Client: The target is a type II toxin-antitoxin system VapC family toxin from Candidatus Woesearchaeota.

Target sequence: MRYFFDTYALVEIAEGSLSYEKYLESDAVTLKDNLAELYYFLLKKYDDKTADFFLDKFSKIAVELPITFIAKAMIFKHNHTKTRFSYIDCLGYIYSLENKRIFLTGDRAFEGMENVELVR

Starting nanobody, numbered sequentially: DVQLQESGGGLVQAGGSLRLSCAASGSTDDIVIRGWWRQAPGKEREFVARITSSGTTDLADSVKGRFTISIDSAENTLALQMNRLKPEDTAVYYCFAVSERSYWGQGTQVTVSS

Backbone model:
């Protein structure tokens, strides 16, 4: 299975969540934007040493977002204003759809959506 | 690889105290987070406490003010001091460590009698 790790998944993996252990050796990617969110979360909750470690770890699976996906992601956000998806949520989700990767998240806002594996 | 071994579990009266230990061996220099999860009979594992290599702690709401987590760096040993124990703290307590991957101990039983 090929995955996209959203920020929720990255945080759960960093914190040692049991429910995310089976994804640790998966074929996964993430965006640099998700890594920025991860770093800030770890910096606020813990410390810069912890944040540095996981930024370095996940930088190895970071991919570039093609410019052509920006419009698709922002159109998606515009059409889903009721769910209040973040800017970064929409970029990652559209990247996942376009690249045939499963969007891995625990955010209930994605429940029932196409191409999502919801893990809490 | 990291190997984790818990000790210090047992039977204790409600209101009492117990100290759990988790010795880590192997490639321990790369561990960034250590902690404890517990599993009561018929329930899923639940987070109890974690501590970073820099000493920052995070405790579950159900144990705040009663449990303290610490590392003895000289002995490479994680400790969980459990005070004012309640019957609902009865569970198998698992030590965990996070580095490039997650590692788990075998668990130690804590039983709190009324």
């Amino acid at each position: 299975m090929r995955y996209f790790f959203d920020t929720y998944a990255l945080v759960e993996i960093a914190e040692g969540s049991l429910s995310y252990e089976k994804y640790l050796e998966s074929d996964a990617v993430t965006l640099k934007d998700n890594l920025a969110e991860l770093y800030y979360f770890l910096l606020k909750k813990y410390d810069d040493k912890t944040a540095d470690f996981f930024l370095d770890k996940f930088s190895k699976i970071a991919v570039e977002l093609p410019i052509t996906f920006i419009a698709k992601a922002m159109i998606f956000k515009h059409n889903h204003t009721k769910t209040r998806f973040s800017y970064i949520d929409c970029l990652g989700y559209i990247y996942s759809l376009e690249n045939k990767r499963i969007f891995l998240t625990g955010d209930r806002a994605f429940e029932g959506m196409e191409n999502v594996e919801l893990v809490r | 690889d990291v190997q984790l071994q818990e000790s210090g579990g047992g039977l204790v009266q409600a209101g009492g105290s117990l100290r759990l230990s988790c010795a880590a061996s192997g490639s321990t220099d790369d561990i960034v987070i250590r902690g404890w999860w517990r599993q009561a009979p018929g329930k899923e594992r639940e987070f109890v406490a974690r501590i970073t290599s820099s000493g920052t702690t995070d405790l579950a709401d159900s144990v705040k003010g009663r449990f303290t987590i610490s590392i003895d760096s000289a002995e490479n040993t994680l400790a969980l001091q459990m005070n004012r124990l309640k019957p609902e703290d009865t569970a198998v307590y698992y030590c965990f460590a996070v580095s490039e991957r997650s590692y788990w101990g075998q668990g130690t039983q804590v039983t709190v009698s009324s």

Consultant: The structures are computed, and every statement about binding is inferred from them rather than measured.

Client: What does tyrosine in place of the binder's Val98 do? That CDR3 valine rests against target Phe54.

Consultant: It is predicted to impair binding. The ring reaches target Ile13, Phe53, Phe54 and Lys57, so the wider contact leaves the loss unexplained. Valine stays.

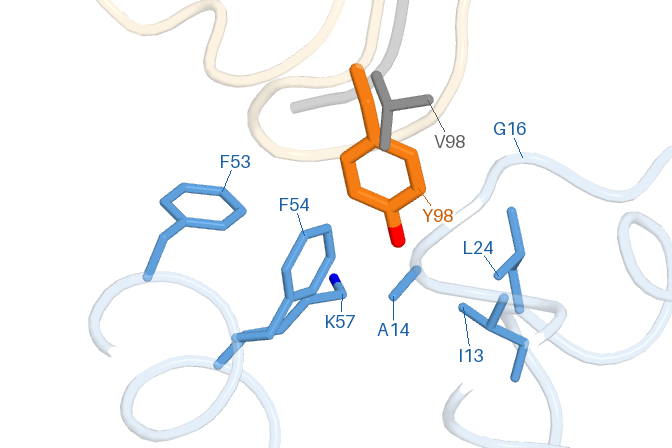
Tyrosine (orange) in place of Val98 (gray), with target Ile13, Phe53, Phe54 and Lys57 (blue). Here and below, any dashes link polar atoms that lie close in one sampled model; the discussion ignores those that don't recur across predictions.

Client: What about asparagine in place of Arg50, with aspartate in place of Ser53, both in CDR2? The arginine salt-bridges target Glu15 and hydrogen-bonds to Tyr46, but lies near positive Lys45. The serine has no steady partner.

Consultant: This variant is a large predicted loss and is dropped. Asn50 keeps the bond to target Tyr46 but loses Glu15, while Asp53 pairs with target Lys49. Either mutation could be responsible.

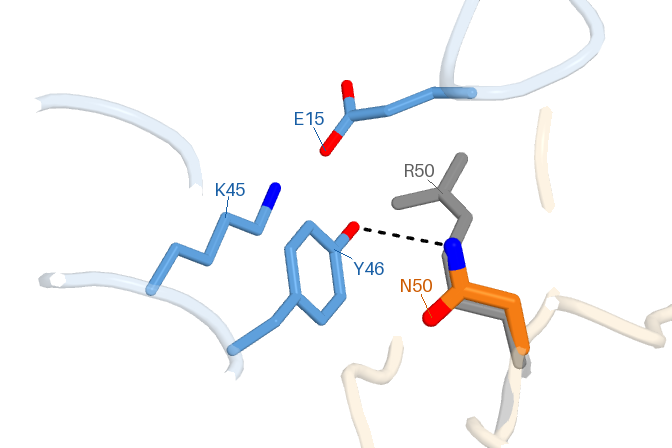
Asparagine in place of Arg50, with target Glu15, Lys45 and Tyr46.

Client: And alanine in place of Val32, which sits in CDR1 against target Phe53 and Phe54?

Consultant: Predicted binding is stronger, and this becomes the parent sequence. Alanine still touches both rings, binder Ile33 gains target Thr50 and Phe54, and the backbone of binder Ser99 bonds to target Lys57. A smaller side chain probably lets the loops settle closer.

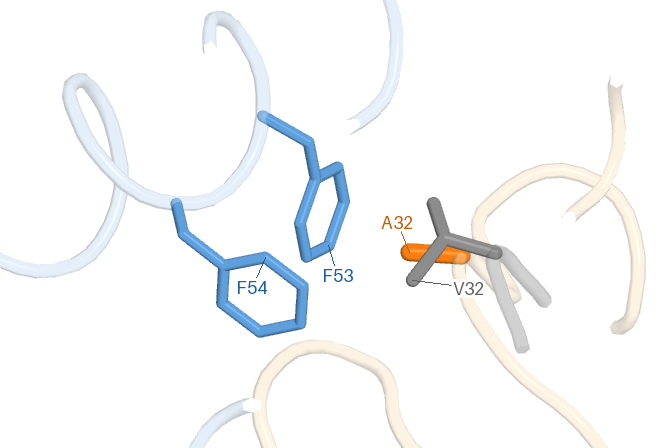
Alanine in place of Val32, with target Phe53 and Phe54.

Client: How does threonine fare in place of Val98, the neighbor of target Phe54?

Consultant: It is expected to hurt, so valine remains. Threonine only grazes target Ile13, Ala14, Gly16 and Phe54. It matches valine's shape, but its hydroxyl may be poorly satisfied here.

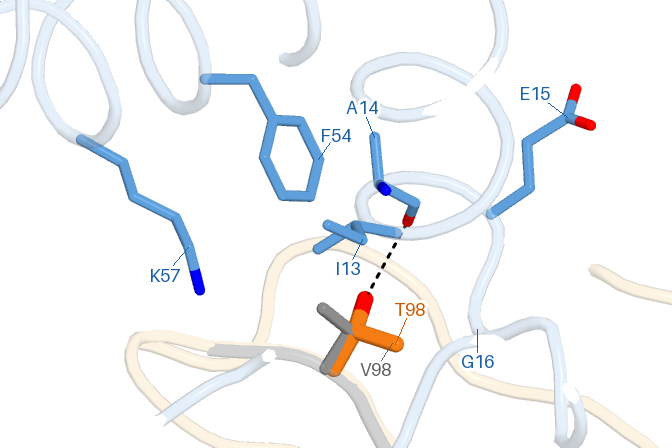
Threonine in place of Val98, with target Ile13, Ala14, Gly16 and Phe54.

Client: Suppose we put leucine in place of Val98, beside target Phe54, and tryptophan in place of Glu100, whose backbone bonds to target Lys57?

Consultant: The pair is predicted to bind far worse and is discarded. Leucine meets target Ala14 and Phe54, and tryptophan keeps the backbone bond while leaning on Lys57. These contacts don't explain the drop.

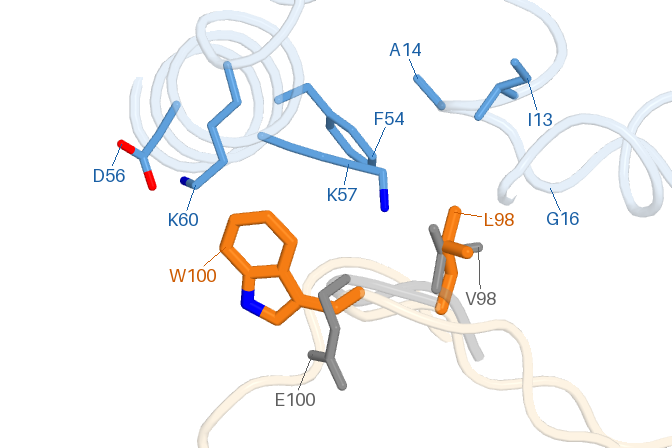
Leucine in place of Val98 and tryptophan in place of Glu100, with target Ala14, Phe54 and Lys57.

Client: What about valine in place of Ile33 and glycine in place of Ser53? The isoleucine touches target Thr50 and Phe54, and the serine brushes Lys49.

Consultant: Predicted binding is about the same, so the parent sequence stands. Valine retains target Phe54, glycine has no steady contact, and binder Trp104 picks up target Leu24. The lost contacts seem dispensable in this combination.

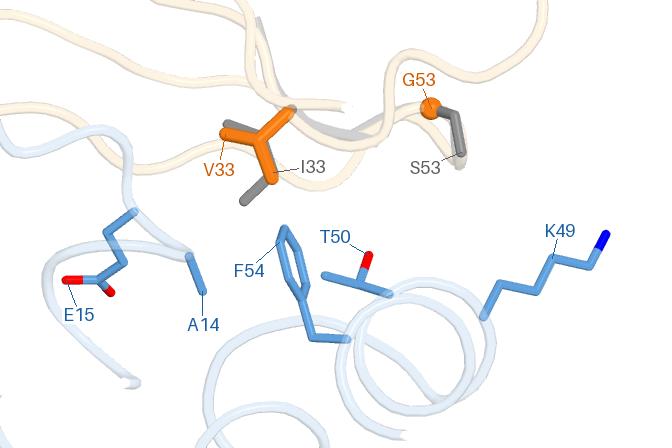
Valine in place of Ile33 and glycine in place of Ser53, with target Lys49, Thr50 and Phe54.

Client: And valine in place of Thr56, with glycine in place of Ser99? The threonine lies against target Tyr46 and hydrogen-bonds to Asp47, while the serine's backbone bonds to Lys57.

Consultant: Together they give a predicted gain, and both enter the parent sequence. Valine keeps target Tyr46 without the Asp47 bond, and glycine preserves the bond to Lys57. Binder Ile33 now reaches Tyr46 too. A more hydrophobic cover for that ring may help, as may glycine's flexibility, but neither mutation is isolated.

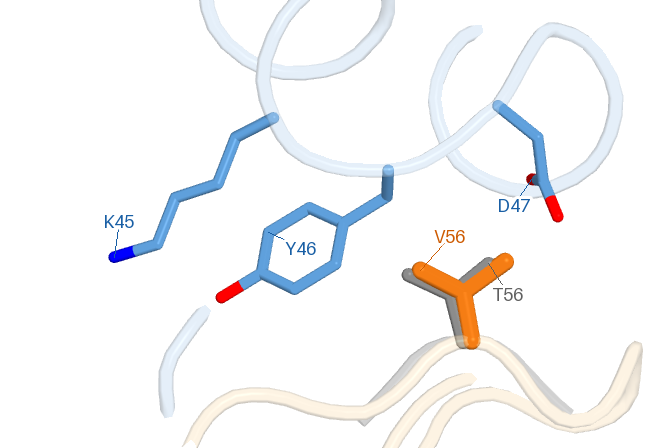
Valine in place of Thr56, with target Tyr46 and Asp47.

Client: What does leucine do in place of Ile33, which now spans target Tyr46, Thr50 and Phe54?

Consultant: There is little predicted change, and isoleucine stays. Leucine holds only Tyr46, suggesting that being hydrophobic matters more here than the exact partners.

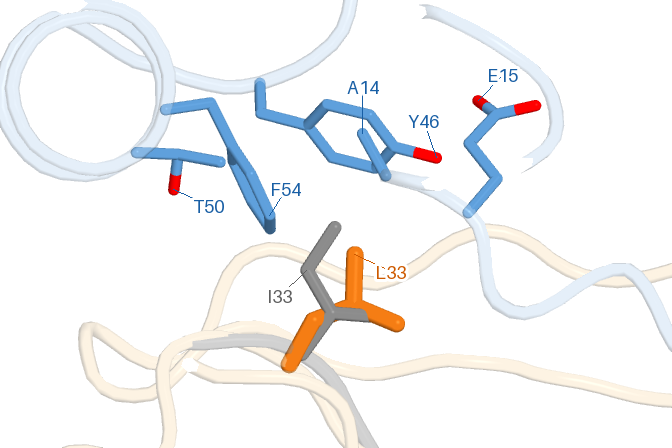
Leucine in place of Ile33, with target Tyr46, Thr50 and Phe54.

Client: Consider glutamate in place of Thr52, which touches target Tyr46, with threonine in place of Val98, which touches Ala14 and Phe54.

Consultant: Predicted binding is far weaker, and the variant is rejected. Its placement on the target is too uncertain to read contacts from. Thr98 alone was already unfavorable, and glutamate might add repulsion from target Asp47, but that is conjecture.

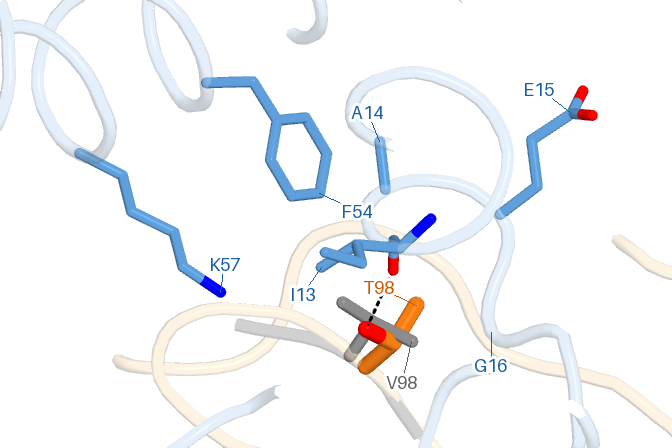
Threonine in place of Val98, with target Ala14 and Phe54.

Client: What about phenylalanine in place of Val56, against target Tyr46, and leucine in place of Ser102, which just reaches Leu24?

Consultant: The predicted outcome is essentially level, and neither is kept. Phenylalanine touches target Tyr46 and Asp47, and leucine meets Glu21 and Leu24. Binder Ile33 and Arg50 no longer nestle against Tyr46, which may offset those additions.

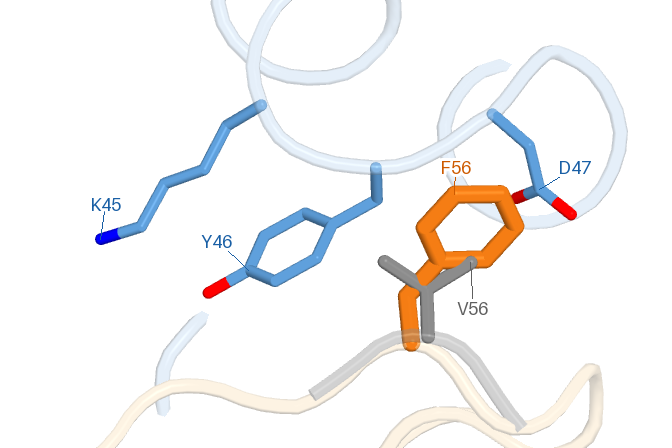
Phenylalanine in place of Val56, with target Tyr46 and Asp47.

Client: And tyrosine in place of Ala32, with tryptophan in place of Ser53? The alanine meets target Phe53 and Phe54, and the serine skims Lys49.

Consultant: They are expected to hurt badly, so both are dropped. Tyrosine touches target Lys49 and Phe53 but loses Phe54. Tryptophan lies along Lys49 and hydrogen-bonds to target Asp47 and Thr50. Crowding at binder position 32 is plausible, though tryptophan could share the blame.

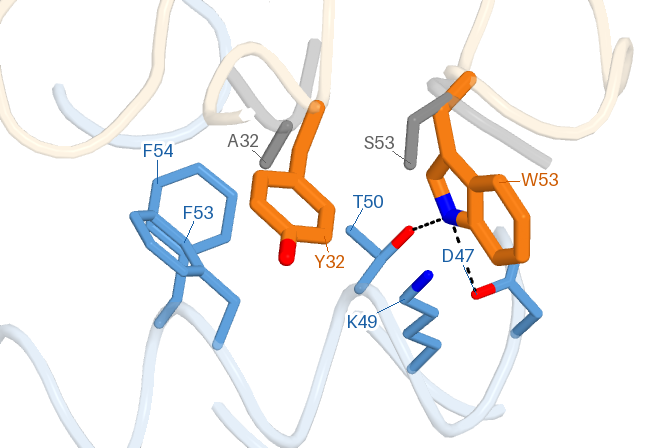
Tyrosine in place of Ala32 and tryptophan in place of Ser53, with target Asp47, Lys49, Thr50, Phe53 and Phe54.

Client: How about proline in place of Asp58 and isoleucine in place of Val98? The aspartate salt-bridges target Lys45 but sits near negative Glu15, and the valine touches Ala14 and Phe54.

Consultant: A large predicted loss follows, leaving the parent sequence unchanged. Proline touches target Lys45 and Tyr46 with no salt bridge, and isoleucine shifts to Gly16. Binder Phe96 loses target Glu15 and Gly16. Either a strained backbone or a displaced CDR3 could contribute.

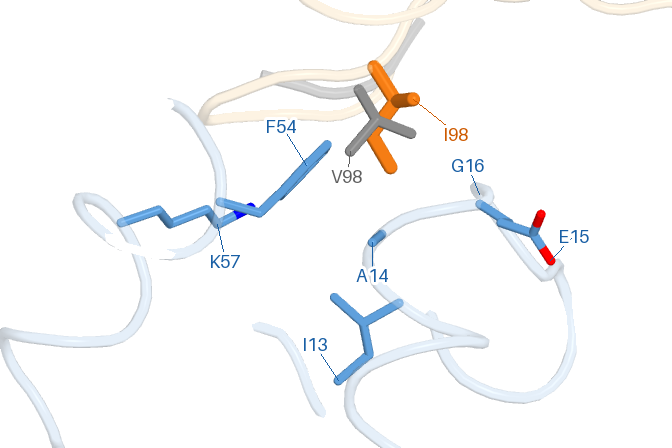
Isoleucine in place of Val98, with target Ala14, Gly16 and Phe54.

Client: What does threonine do in place of Ile33, amid target Tyr46, Thr50 and Phe54?

Consultant: It is predicted to bind worse and is not adopted. Threonine makes only glancing contact with target Ala14 and Thr50, and binder Trp37 loses target Gly16. Unlike valine or leucine, this polar residue holds neither aromatic ring, which may explain the difference.

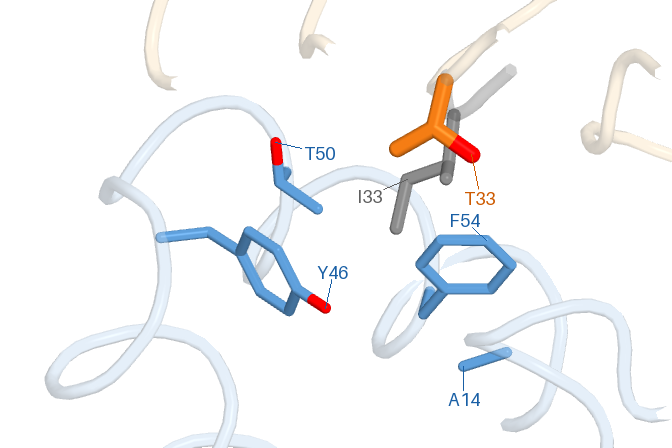
Threonine in place of Ile33, with target Ala14, Tyr46, Thr50 and Phe54.

Client: And histidine in place of Val98, next to target Ala14 and Phe54?

Consultant: Predicted binding hardly moves, so valine is retained. Histidine hydrogen-bonds to the backbone of target Ile13 and touches Gly16, Leu24 and Phe54, while binder Ile33 loses target Tyr46 and Phe54. A polar group may be tolerable here when it finds a partner.

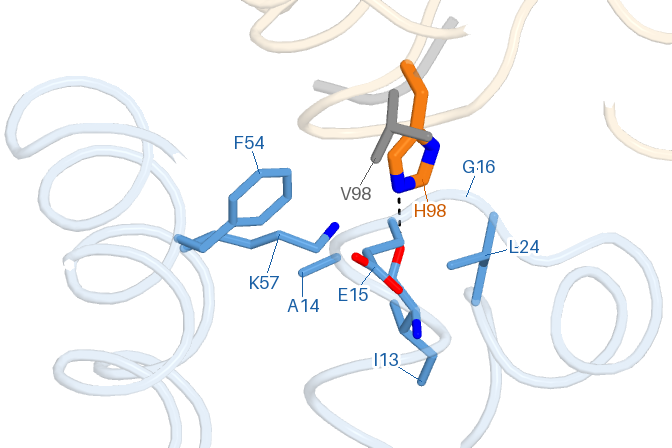
Histidine in place of Val98, with target Ile13, Gly16, Leu24 and Phe54.

Client: What about proline in place of Arg50, with its salt bridge to target Glu15, its bond to Tyr46 and its closeness to Lys45?

Consultant: It is predicted to improve binding and joins the parent sequence. Proline simply rests against target Tyr46. In the framework, binder Trp37 bonds to the backbone of target Glu15, and binder Glu44 forms salt bridges with target Arg108 and Arg120. A compact nonpolar residue may let the framework approach more closely. Removing the charge near Lys45 seems insufficient by itself, given the asparagine variant.

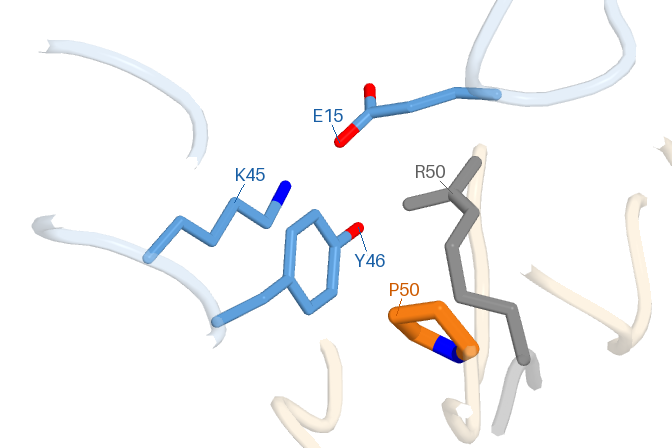
Proline in place of Arg50, with target Glu15, Lys45 and Tyr46.

Client: And tyrosine in place of Asp58, the salt-bridge partner of target Lys45?

Consultant: It makes no clear predicted difference, and aspartate stays. Tyrosine lies against the lysine, and binder Ser54 regains a bond to target Asp47. The salt bridge appears replaceable.

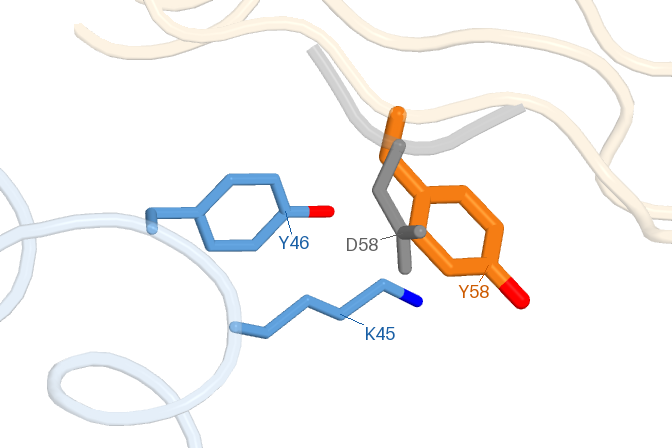
Tyrosine in place of Asp58, with target Lys45 and Tyr46.

Client: Suppose we put isoleucine in place of Ala32, against target Phe53 and Phe54, and tyrosine in place of Gly99, whose backbone bonds to Lys57?

Consultant: That is predicted to impair binding severely, and neither is carried forward. Isoleucine touches target Thr50 and Phe53, and tyrosine meets Phe53 but loses the Lys57 bond. Binder Ile33 and Trp37 lose target Phe54 and Gly16, respectively. Bulk at either site may prop the surfaces apart.

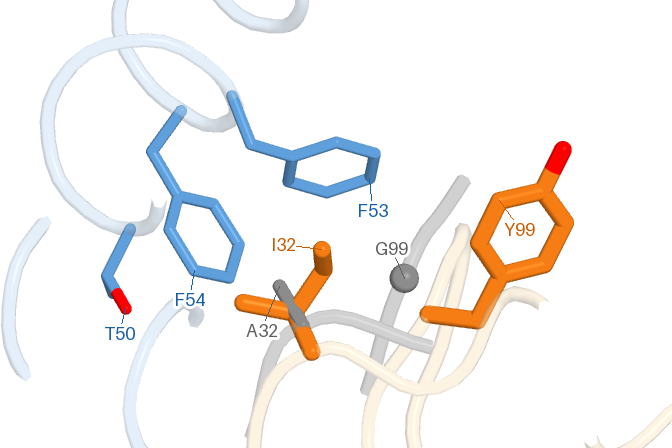
Isoleucine in place of Ala32 and tyrosine in place of Gly99, with target Thr50, Phe53 and Phe54.

Client: How does tyrosine fare in place of Pro50, against target Tyr46?

Consultant: Predicted binding is much weaker, so proline remains. Tyrosine touches target Glu15 and Tyr46, but binder Phe47 loses Glu15, and binder Glu100 loses its contact with target Phe53 and its bond to Lys57. The large, stiff ring probably shifts the nanobody's seating.

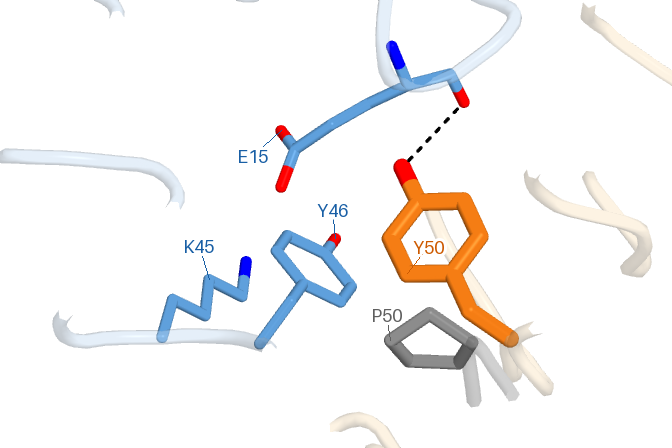
Tyrosine in place of Pro50, with target Glu15, Lys45 and Tyr46.

Client: And isoleucine in place of Val56, which touches target Tyr46 and Asp47?

Consultant: The prediction is roughly unchanged, and valine stays. Isoleucine keeps both contacts, and binder Ser54 bonds to Asp47. The position seems to have room to spare.

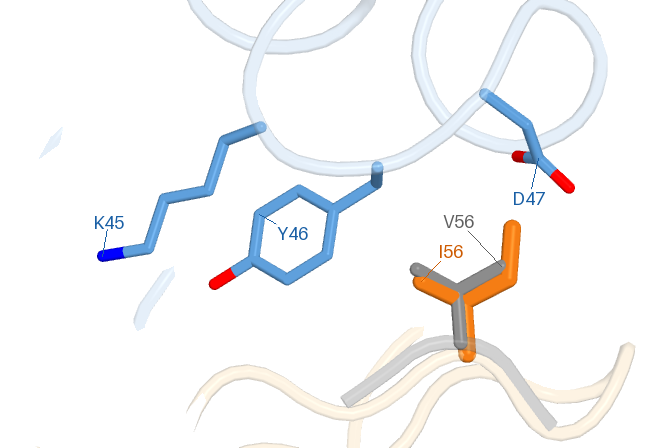
Isoleucine in place of Val56, with target Tyr46 and Asp47.

Client: Which design comes out best overall?

Consultant: The one carrying Ala32, Pro50, Val56 and Gly99. It is predicted to bind far better than the starting nanobody, with a confidently modelled interface.

Final sequence: DVQLQESGGGLVQAGGSLRLSCAASGSTDDIAIRGWWRQAPGKEREFVAPITSSGVTDLADSVKGRFTISIDSAENTLALQMNRLKPEDTAVYYCFAVGERSYWGQGTQVTVSS

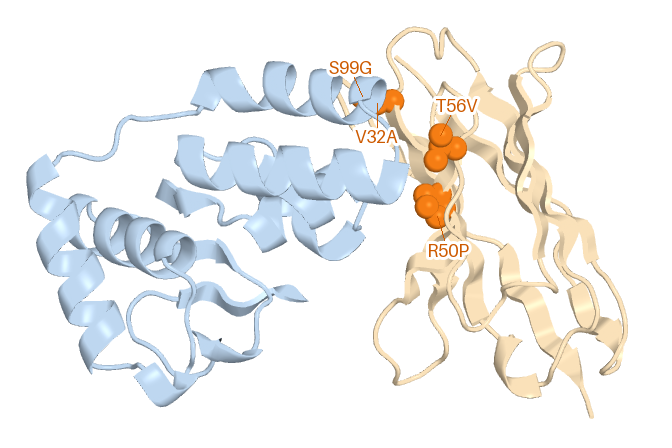
The final complex, with the target pale blue, the binder pale orange and side chains that differ from the start as orange spheres.

Client: So what does this target want from a binder?

Consultant: The predictions favor compact, mostly nonpolar side chains around the target's Tyr46, Phe53 and Phe54. In the binder, that means alanine at 32, an aliphatic residue at 33, proline at 50 and valine at 98, where histidine is also tolerated. Position 56 accepts several hydrophobic residues, and glycine at 99 offers its backbone to target Lys57. Position 58 can meet target Lys45 with aspartate or tyrosine.

The framework also carries the modelled interface, though it was never varied. Binder Trp37, Arg45, Phe47 and Trp104, with CDR3's Phe96, cover the target stretch from Glu15 to Leu24, and binder Glu44 pairs with target Arg108 and Arg120.

The predictions argue against threonine at binder positions 33 or 98, against tyrosine at 50 or 98 and, less certainly, against bulk at 32. Here, close fit appears to matter more than adding contacts or preserving every salt bridge.